# Side chains at the interface of a minibinder and rubrerythrin

The target is rubrerythrin from Pseudomonadota, a member of the ferritin-like family of helical proteins; the sequence used here may represent just one domain. The site combines a helical face with a neighboring stretch rich in loops, and it presents both charged and nonpolar side chains to a 78-residue minibinder.

Target sequence: MTEEAKTTKNPCEDMPTMLAYAHRIEVEAAERYSMLADQMEIANNMELAKLFRKMEKIEGKHADHILGKAGPEGIPQLGSLDYCWEDGEGPETLDFNDVHYKMTPWHALQLALAAEKRAYTFFARLTKEACDKDVQALARELAEEEEEHIDFVLNEMKKYSPPEPGWDEDLDPPNHSE

Starting binder: SERMKEILKRTSREMIEVFPEEMIAFFRYVDPDFDEHYARRPSLADYADYKIDIMTEEQLQKLNSFLFELYQRRIRSR

Predicted starting complex, target first:
Amino acid sequence: MTEEAKTTKNPCEDMPTMLAYAHRIEVEAAERYSMLADQMEIANNMELAKLFRKMEKIEGKHADHILGKAGPEGIPQLGSLDYCWEDGEGPETLDFNDVHYKMTPWHALQLALAAEKRAYTFFARLTKEACDKDVQALARELAEEEEEHIDFVLNEMKKYSPPEPGWDEDLDPPNHSE
Amino acid sequence: SERMKEILKRTSREMIEVFPEEMIAFFRYVDPDFDEHYARRPSLADYADYKIDIMTEEQLQKLNSFLFELYQRRIRSR
């Protein structure tokens, strides 16, 4: 007895599943760059904000391209991602008085870099592990694209200094001075 | 700034879809009359638009920080 409707979780052997993962990765990248652009706009760093808006558009075009490869059948739906708490409890322990985070340009670029590296690692692994030649070729193409994004972010990071160690543990100064 | 309010309204709408209870908790924190004000609105998103228009700069910055915290929770769960 096969479980045909729910079982395809291995992108290595299934182009539709590969396309679903690729599409999710590209959509999440576009959403991340949108958030980073918003944060840089709020921080009045318009140069970096514009750059993140550009990356948002690039990632959105990649997501659209992935859908185009799926054809009229579309891409399969992946299972729910884990937005869950560790079971049961939402905002019960929130202390809004302690919410002080302000994003610096370096941290915004570090978030982008970490995400691009995770995407690269995913596609690079498929390049080596996929049995299906078409999956393998697409994974190689996508890994090369993510590598270009990594290089781009690393080059932009050269314009900024990392913050001192531990700065985000306390998020000083107190926001009460505003 | 009006641009900051525009950004926060959009982001709040997105986070309401993913983290509605957390957004309600935040709005209760900043609005002592939340239940009354929210009851007069057709949706939590409409309430958020209304409240953001009248928030102080300090409140807007705190909302931004909180929305980023919610974003981080979202990406950590993946």

All structures and outcomes here are computed predictions, and none has been measured in an experiment.

Three binder helices meet the site. Helix 1 lies against target Asp38, Glu41 and Ile42, helix 2 against Pro91 and Phe96, and helix 5 runs from the loop around Val99 past Met35 toward Tyr83. In each step, a script makes one or more swaps in the parent, meaning the best design so far, and the variant is compared with that parent. Swaps always refer to binder positions.

## Helix 5 and the binder's tail

Step 1, R78Y, is disfavored by the calculation. Arg78, the binder's last residue, packs against target Glu28 and Leu81 and forms a salt bridge with Glu28. Tyrosine keeps only the Leu81 contact. A neutral ring cannot pair charges with a carboxylate, which probably accounts for the loss. The parent keeps its arginine.

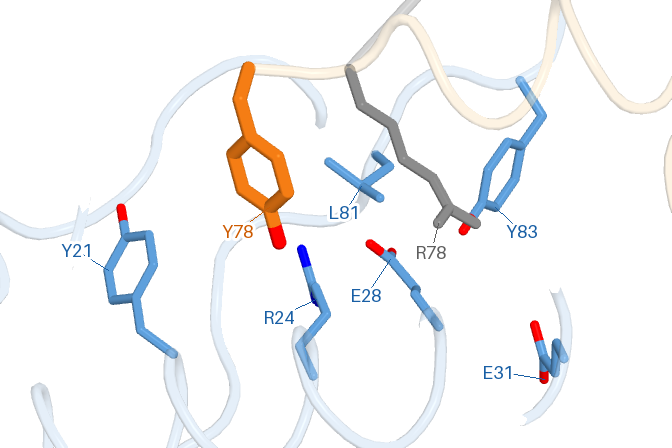
R78Y near target Glu28, Glu31 and Leu81, with the old side chain in gray, the new one in orange and target residues in blue. The close-ups each come from a single predicted structure, whose polar contacts are dashed; a bond that most other predictions lack is treated as absent in the text.

Step 2 combines F19K/S65E and is predicted to be harmful. Binder Ser65 nestles against target Val99, His100 and Tyr101 and hydrogen-bonds to the Tyr101 backbone. Glutamate only grazes these residues, and the hydrogen bond is gone. At position 19, a phenylalanine that brushes target Tyr83 becomes a lysine resting on Trp85. The binder also shifts, bringing its Arg73 against target Leu94. A longer, charged side chain may fit poorly in the serine's niche, but either swap could be responsible, and both are dropped.

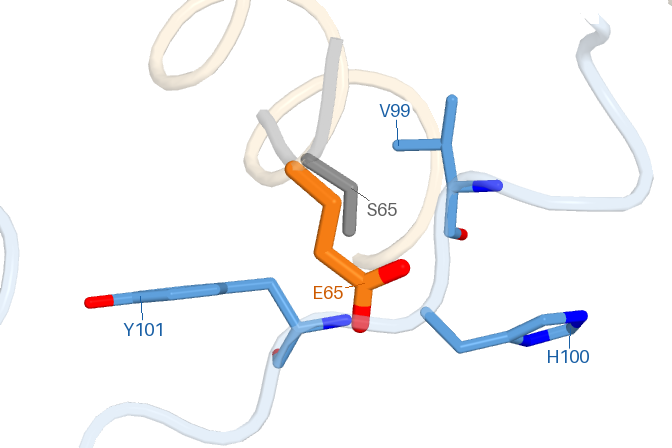
S65E beside target Val99, His100 and Tyr101.

In step 3, Y71W is predicted to be harmless, with no clear gain. Tyr71 in helix 5 lies on target Met35. The larger tryptophan keeps this contact and reaches Arg32, while binder Phe68 picks up target Gln39. Either ring offers methionine a suitable nonpolar surface, and the added contacts apparently count for little. Tyrosine stays.

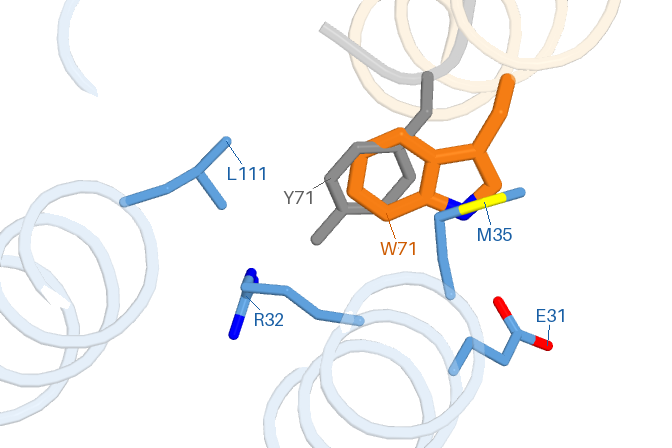
Y71W among target Glu31, Arg32, Met35 and Leu111.

## Around target Tyr83, Trp85 and Pro91

The calculation disfavors step 4, V18T/S77G. Binder Val18 in helix 1 and Ser77 in helix 5 both rest on target Tyr83. The more polar Thr18 has no lasting contact, and Gly77 only skims Asp82 and Tyr83. The salt bridge from binder Arg78 to target Glu28 also disappears. Glycine may loosen the helix end that positions this arginine, although the pair does not isolate that effect. Neither swap is kept.

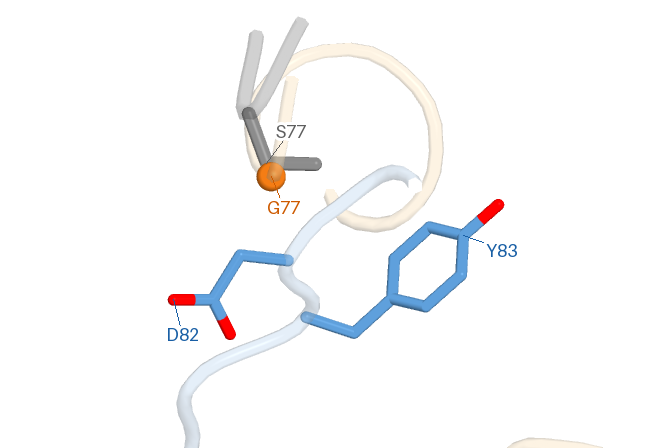
S77G next to target Asp82 and Tyr83.

Step 5, E22L/Q61D, is predicted to be helpful. Glu22 in helix 2 packs against target Trp85, whereas leucine settles on Pro91. A nonpolar side chain suits the proline ring and avoids the cost of shielding a carboxylate from water. Position 61 makes no steady target contact as either residue, and binder Asn64 loses its packing on target Ile42. Leucine is the more visible explanation, but an indirect contribution from Asp61 remains possible. Both swaps enter the new parent.

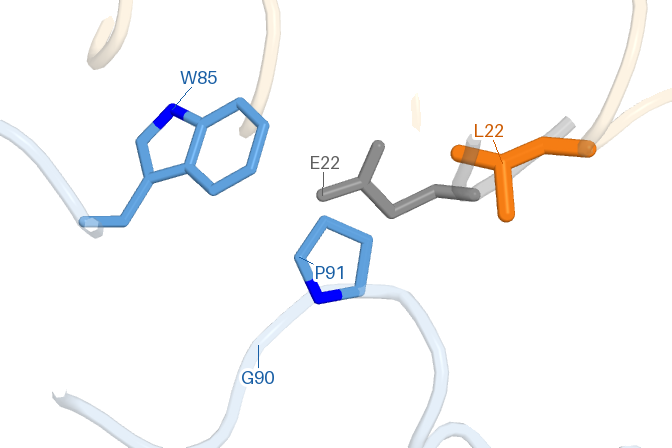
E22L near target Trp85, Gly90 and Pro91.

## Around target Met35 and Asp38

Step 6, R10M/Y71H, is strongly disfavored by the calculation. In the parent, Arg10 of helix 1 forms a salt bridge with target Asp38, and Tyr71 covers Met35. The variant cannot be placed on the target with confidence, so its contacts are unknown. Methionine has no charge to offer the aspartate, and histidine is smaller and more polar than tyrosine. Either change could matter, and both are discarded.

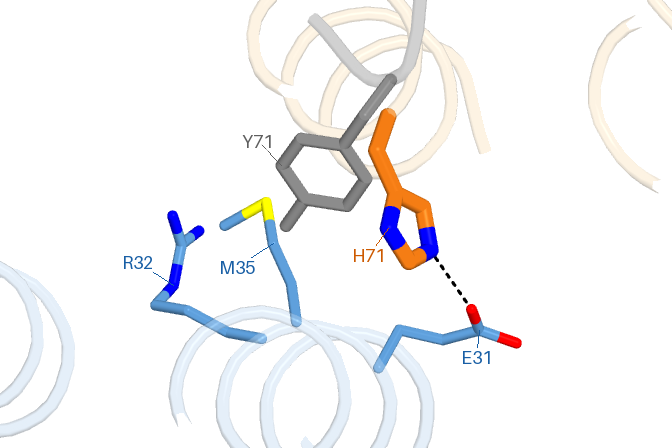
Y71H with target Glu31, Arg32 and Met35.

The calculation favors step 7, T11R. Thr11 in helix 1 scarcely reaches target Asp38. Arginine forms a salt bridge with it and also packs against Met35. Its hydrocarbon stem suits methionine and its charged tip suits aspartate, a plausible reason for the gain. Because this swap comes alone, it earns the credit. The new parent approaches Asp38 with both Arg10 and Arg11.

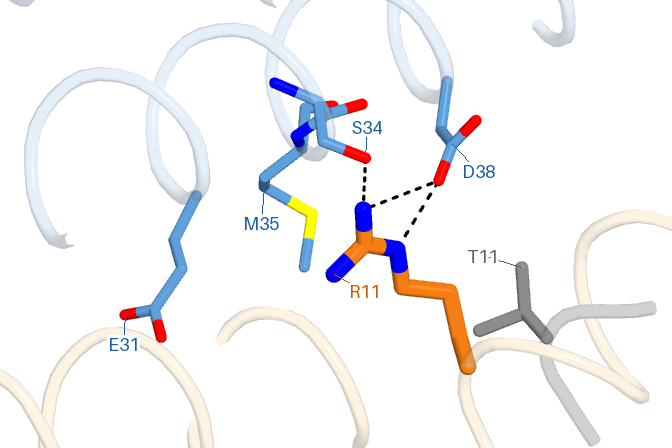
T11R facing target Glu31, Ser34, Met35 and Asp38.

Step 8, R11I/Y71R, is predicted to be roughly neutral. Ile11 touches target Asp38 but gives up the salt bridge and the Met35 contact. At position 71, tyrosine now lies on Arg32 and Met35; the incoming arginine keeps Met35, hydrogen-bonds to Ser34 and forms its own salt bridge with Asp38. Helix 5 gains some packing on target Glu31, Met35 and Gln39, while losing its His100 contact and its hydrogen bond to the Phe96 backbone. One arginine seems to stand in for the other, suggesting that the charge can arrive from either helix. The parent is retained.

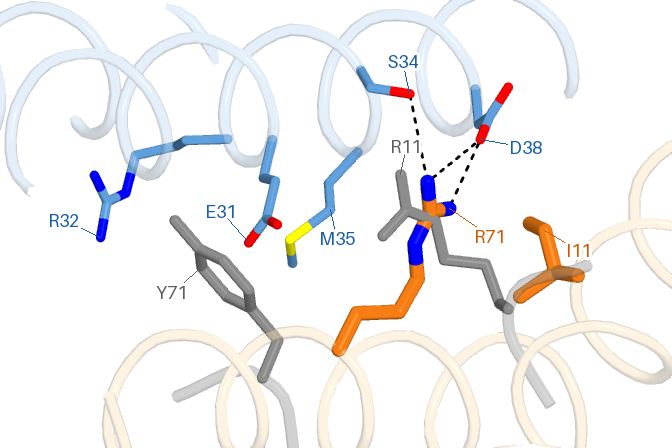
Y71R/R11I around target Ser34, Met35 and Asp38.

## Target Ile42 and the Phe96 patch

For step 9, M4R/F66V, the prediction is little change. Position 4 in helix 1 packs on target Ile42 as either methionine or arginine, both long and flexible. In helix 5, Phe66 touches target Leu94 and Phe96, whereas the shorter valine reaches only Phe96. Binder Leu22 also gains a contact with target Glu92. A smaller nonpolar residue appears tolerable at position 66, at least in this pairing, but neither swap is adopted.

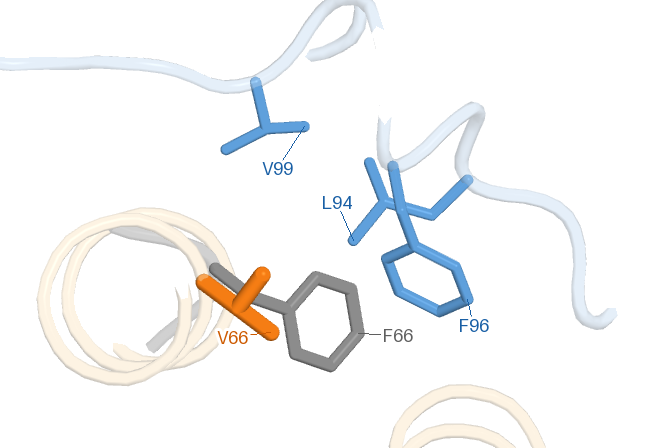
F66V beside target Leu94, Phe96 and Val99.

Step 10, I7V/R10E, is predicted to be very harmful. Ile7 in helix 1 spans target Asp38, Glu41 and Ile42, and valine no longer reaches Glu41. Glu10 makes no steady contact, so its position loses the salt bridge to Asp38. Packing between binder Arg3 and target Glu41, and between binder Phe66 and target Leu94, also goes. Although Arg10 sits near the like charge of target Arg53, placing an acid by Asp38 is probably the greater problem. The valine may share the blame, and both swaps are dropped.

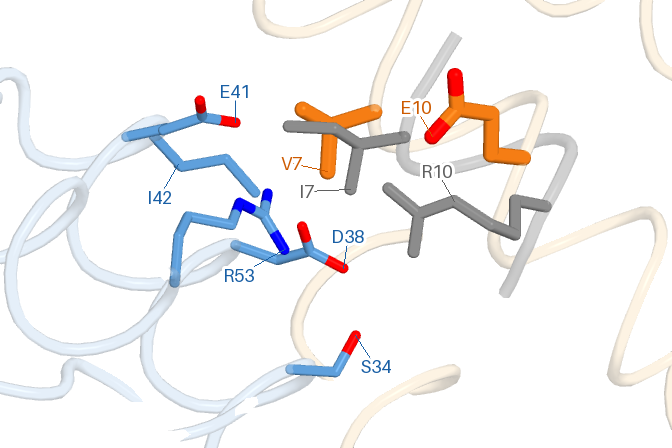
I7V/R10E opposite target Asp38, Glu41, Ile42 and Arg53.

The calculation strongly disfavors step 11, F26L. Phe26 in helix 2 packs against target Phe96, while leucine finds no steady partner. The binder shifts: Ala25 and Lys62 lose their contacts with Phe96, and Arg11 leaves Met35 and comes near target Arg53. New packing by binder Phe68 and Ile75 does not make up for this. Leucine is still hydrophobic, so the reach and flat shape of the ring are probably what seat this helix. Phe26 stays.

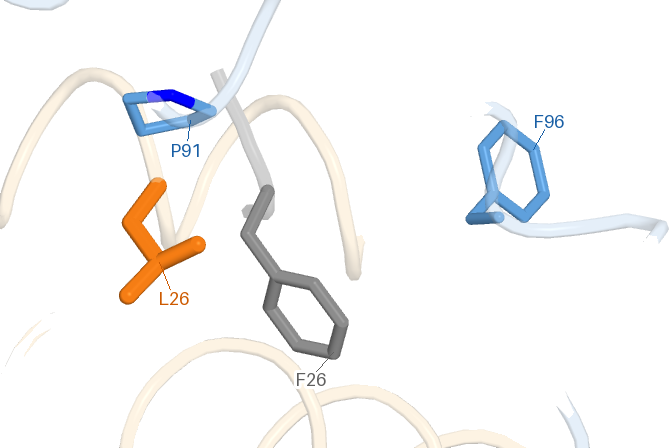
F26L near target Pro91 and Phe96.

## The target's helical face

Step 12 tries Y71W on the current parent, and the calculation finds no appreciable difference. Tyrosine and tryptophan both pack on target Arg32 and Met35, so the larger ring adds no new partner. As in step 3, this surface seems to accept either aromatic residue, and tyrosine is retained.

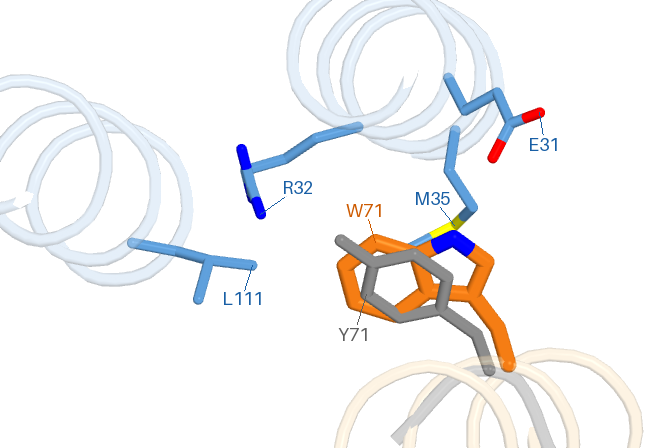
Y71W against target Arg32 and Met35, with Glu31 and Leu111 also shown.

A very harmful effect is predicted for step 13, R3A. Near the start of helix 1, Arg3 packs on target Glu41 and forms a salt bridge with it, despite lying close to Arg53. With alanine, no reliable placement of the binder emerges. A methyl group supplies neither reach nor charge, which suggests that the arginine anchors this end of the interface. It remains in the parent.

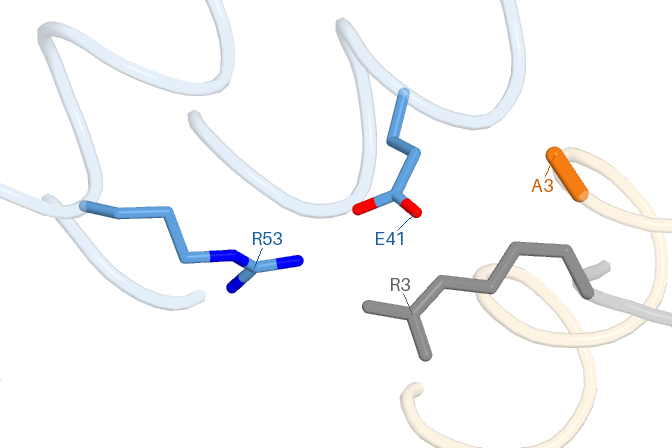
R3A near target Glu41 and Arg53, with the variant laid onto the parent's pose.

Step 14, R10K, is predicted to be harmless, though no improvement. Lysine preserves both the salt bridge to target Asp38 and the proximity to Arg53. Read alongside the paired swaps of steps 6 and 10, this suggests that position 10 needs a positive charge more than arginine's particular shape. The parent is unchanged.

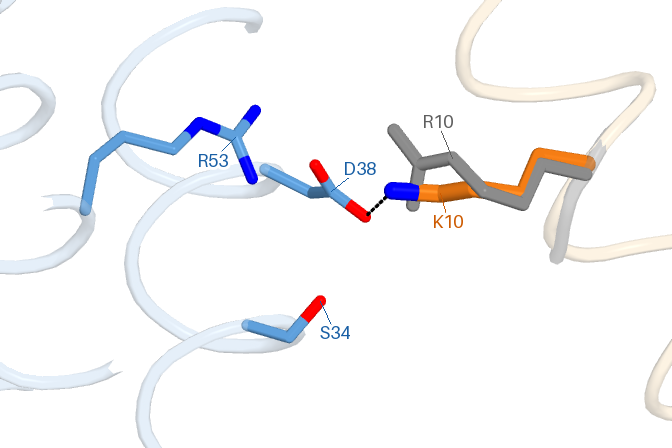
R10K among target Ser34, Asp38 and Arg53.

In step 15, N64H is disfavored by the calculation. Asn64 in helix 5 hydrogen-bonds to target Gln39. Histidine keeps that bond and adds packing on Gln39 and Ile42. These contacts do not explain the result, a reminder that touching more of the target need not improve a design. Asparagine stays.

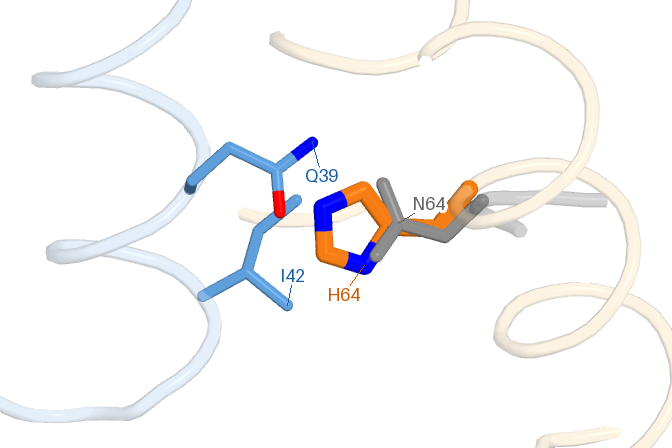
N64H beside target Gln39 and Ile42.

## Target Leu94, Asp38 and Val99

Step 16, E69D/L70V, is predicted to be harmful. Both swaps shorten side chains in helix 5. Glu69 grazes target Val99, and aspartate grazes Leu94 and Val99. Leu70 brushes Leu94, whereas valine packs on target Trp85, as binder Leu22 now does too. No substantial contact is lost. Aspartate and valine are both poorer helix formers than the residues they replace, so the cost may lie within the binder. Neither is carried forward.

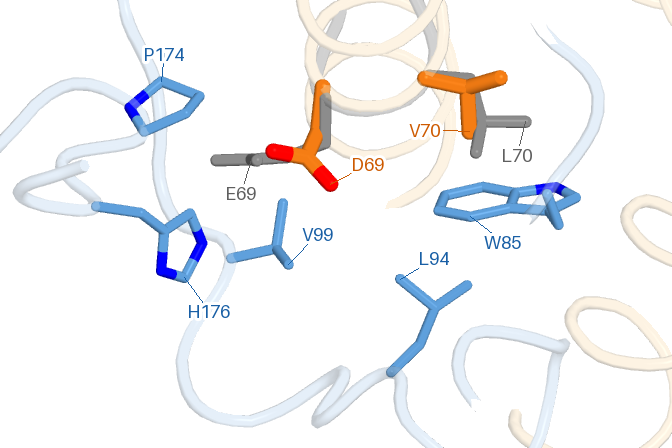
E69D/L70V near target Trp85, Leu94 and Val99.

Step 17, R11Y, is heavily disfavored by the calculation. Tyrosine still packs on target Met35, but offers Asp38 a hydrogen bond in place of a salt bridge. Added contacts from binder Leu22 to target Trp85 and from binder Phe68 to target Leu111 do not compensate. Lost charge is a likely cause, since no Arg71 is present to replace it as in step 8, and the rigid ring may also fit poorly. Arg11 is kept.

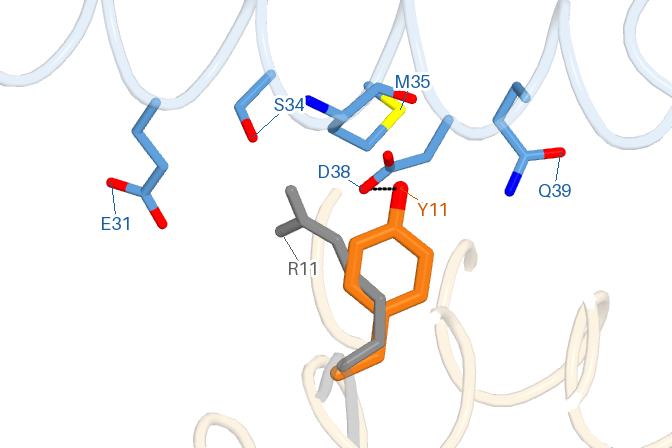
R11Y facing target Met35, Asp38 and Gln39.

Step 18, E57Q/K62L, is predicted to make little difference. Position 57 in helix 5 has no steady target contact before or after. Lys62 hydrogen-bonds to the backbone of target Phe96 and Val99, while leucine simply packs on Val99; binder Ala25 also loses its Phe96 contact. Nonpolar packing may offset the lost bonds, or those bonds may contribute little. The parent stands.

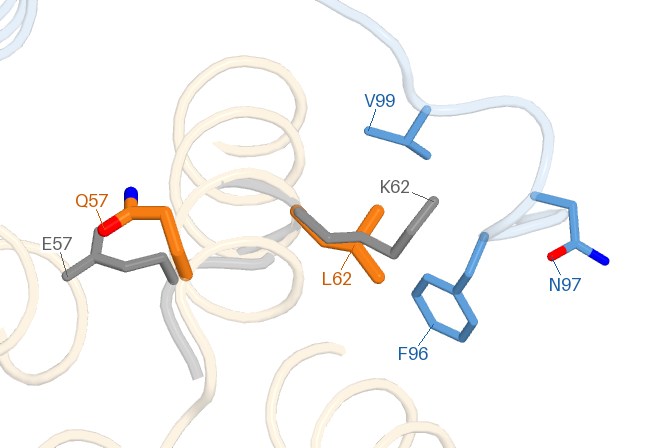
K62L/E57Q with target Phe96, Asn97 and Val99.

## The whole interface

The best design overall is the parent established in step 7, carrying T11R/E22L/Q61D. The calculation favors it over the starting binder and models its interface with confidence.

Final binder: SERMKEILKRRSREMIEVFPELMIAFFRYVDPDFDEHYARRPSLADYADYKIDIMTEEQLDKLNSFLFELYQRRIRSR

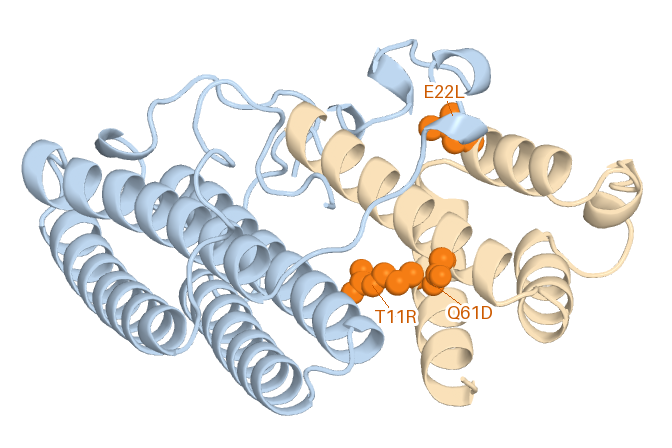
The final complex, with the target in pale blue, the binder in pale orange and side chains that differ from the start as orange spheres.

The predictions favor long, positively charged binder side chains opposite the target's acidic helical face: Arg3 at Glu41, arginine or lysine at position 10 and Arg11 at Asp38, and Arg78 at Glu28 and Glu31. Across the interface, they favor the aromatic ring of binder Phe26 against target Phe96, and tyrosine or tryptophan at position 71 over Met35. Asparagine is preferred to histidine at position 64, beside target Gln39. Evidence from paired swaps also points, less firmly, to a nonpolar Leu22 on target Pro91 and a small Ser65 bonding to the Tyr101 backbone, while positions 4, 62 and 66 appear more tolerant.

The changes to avoid, according to these predictions, are removing a positive charge from the acidic face without replacing it, exchanging Phe26 for leucine, and possibly putting poor helix formers into helix 5. Extra contact alone brings no reliable predicted gain; the favored designs pair charge with charge and give the target's nonpolar patches a side chain of suitable shape.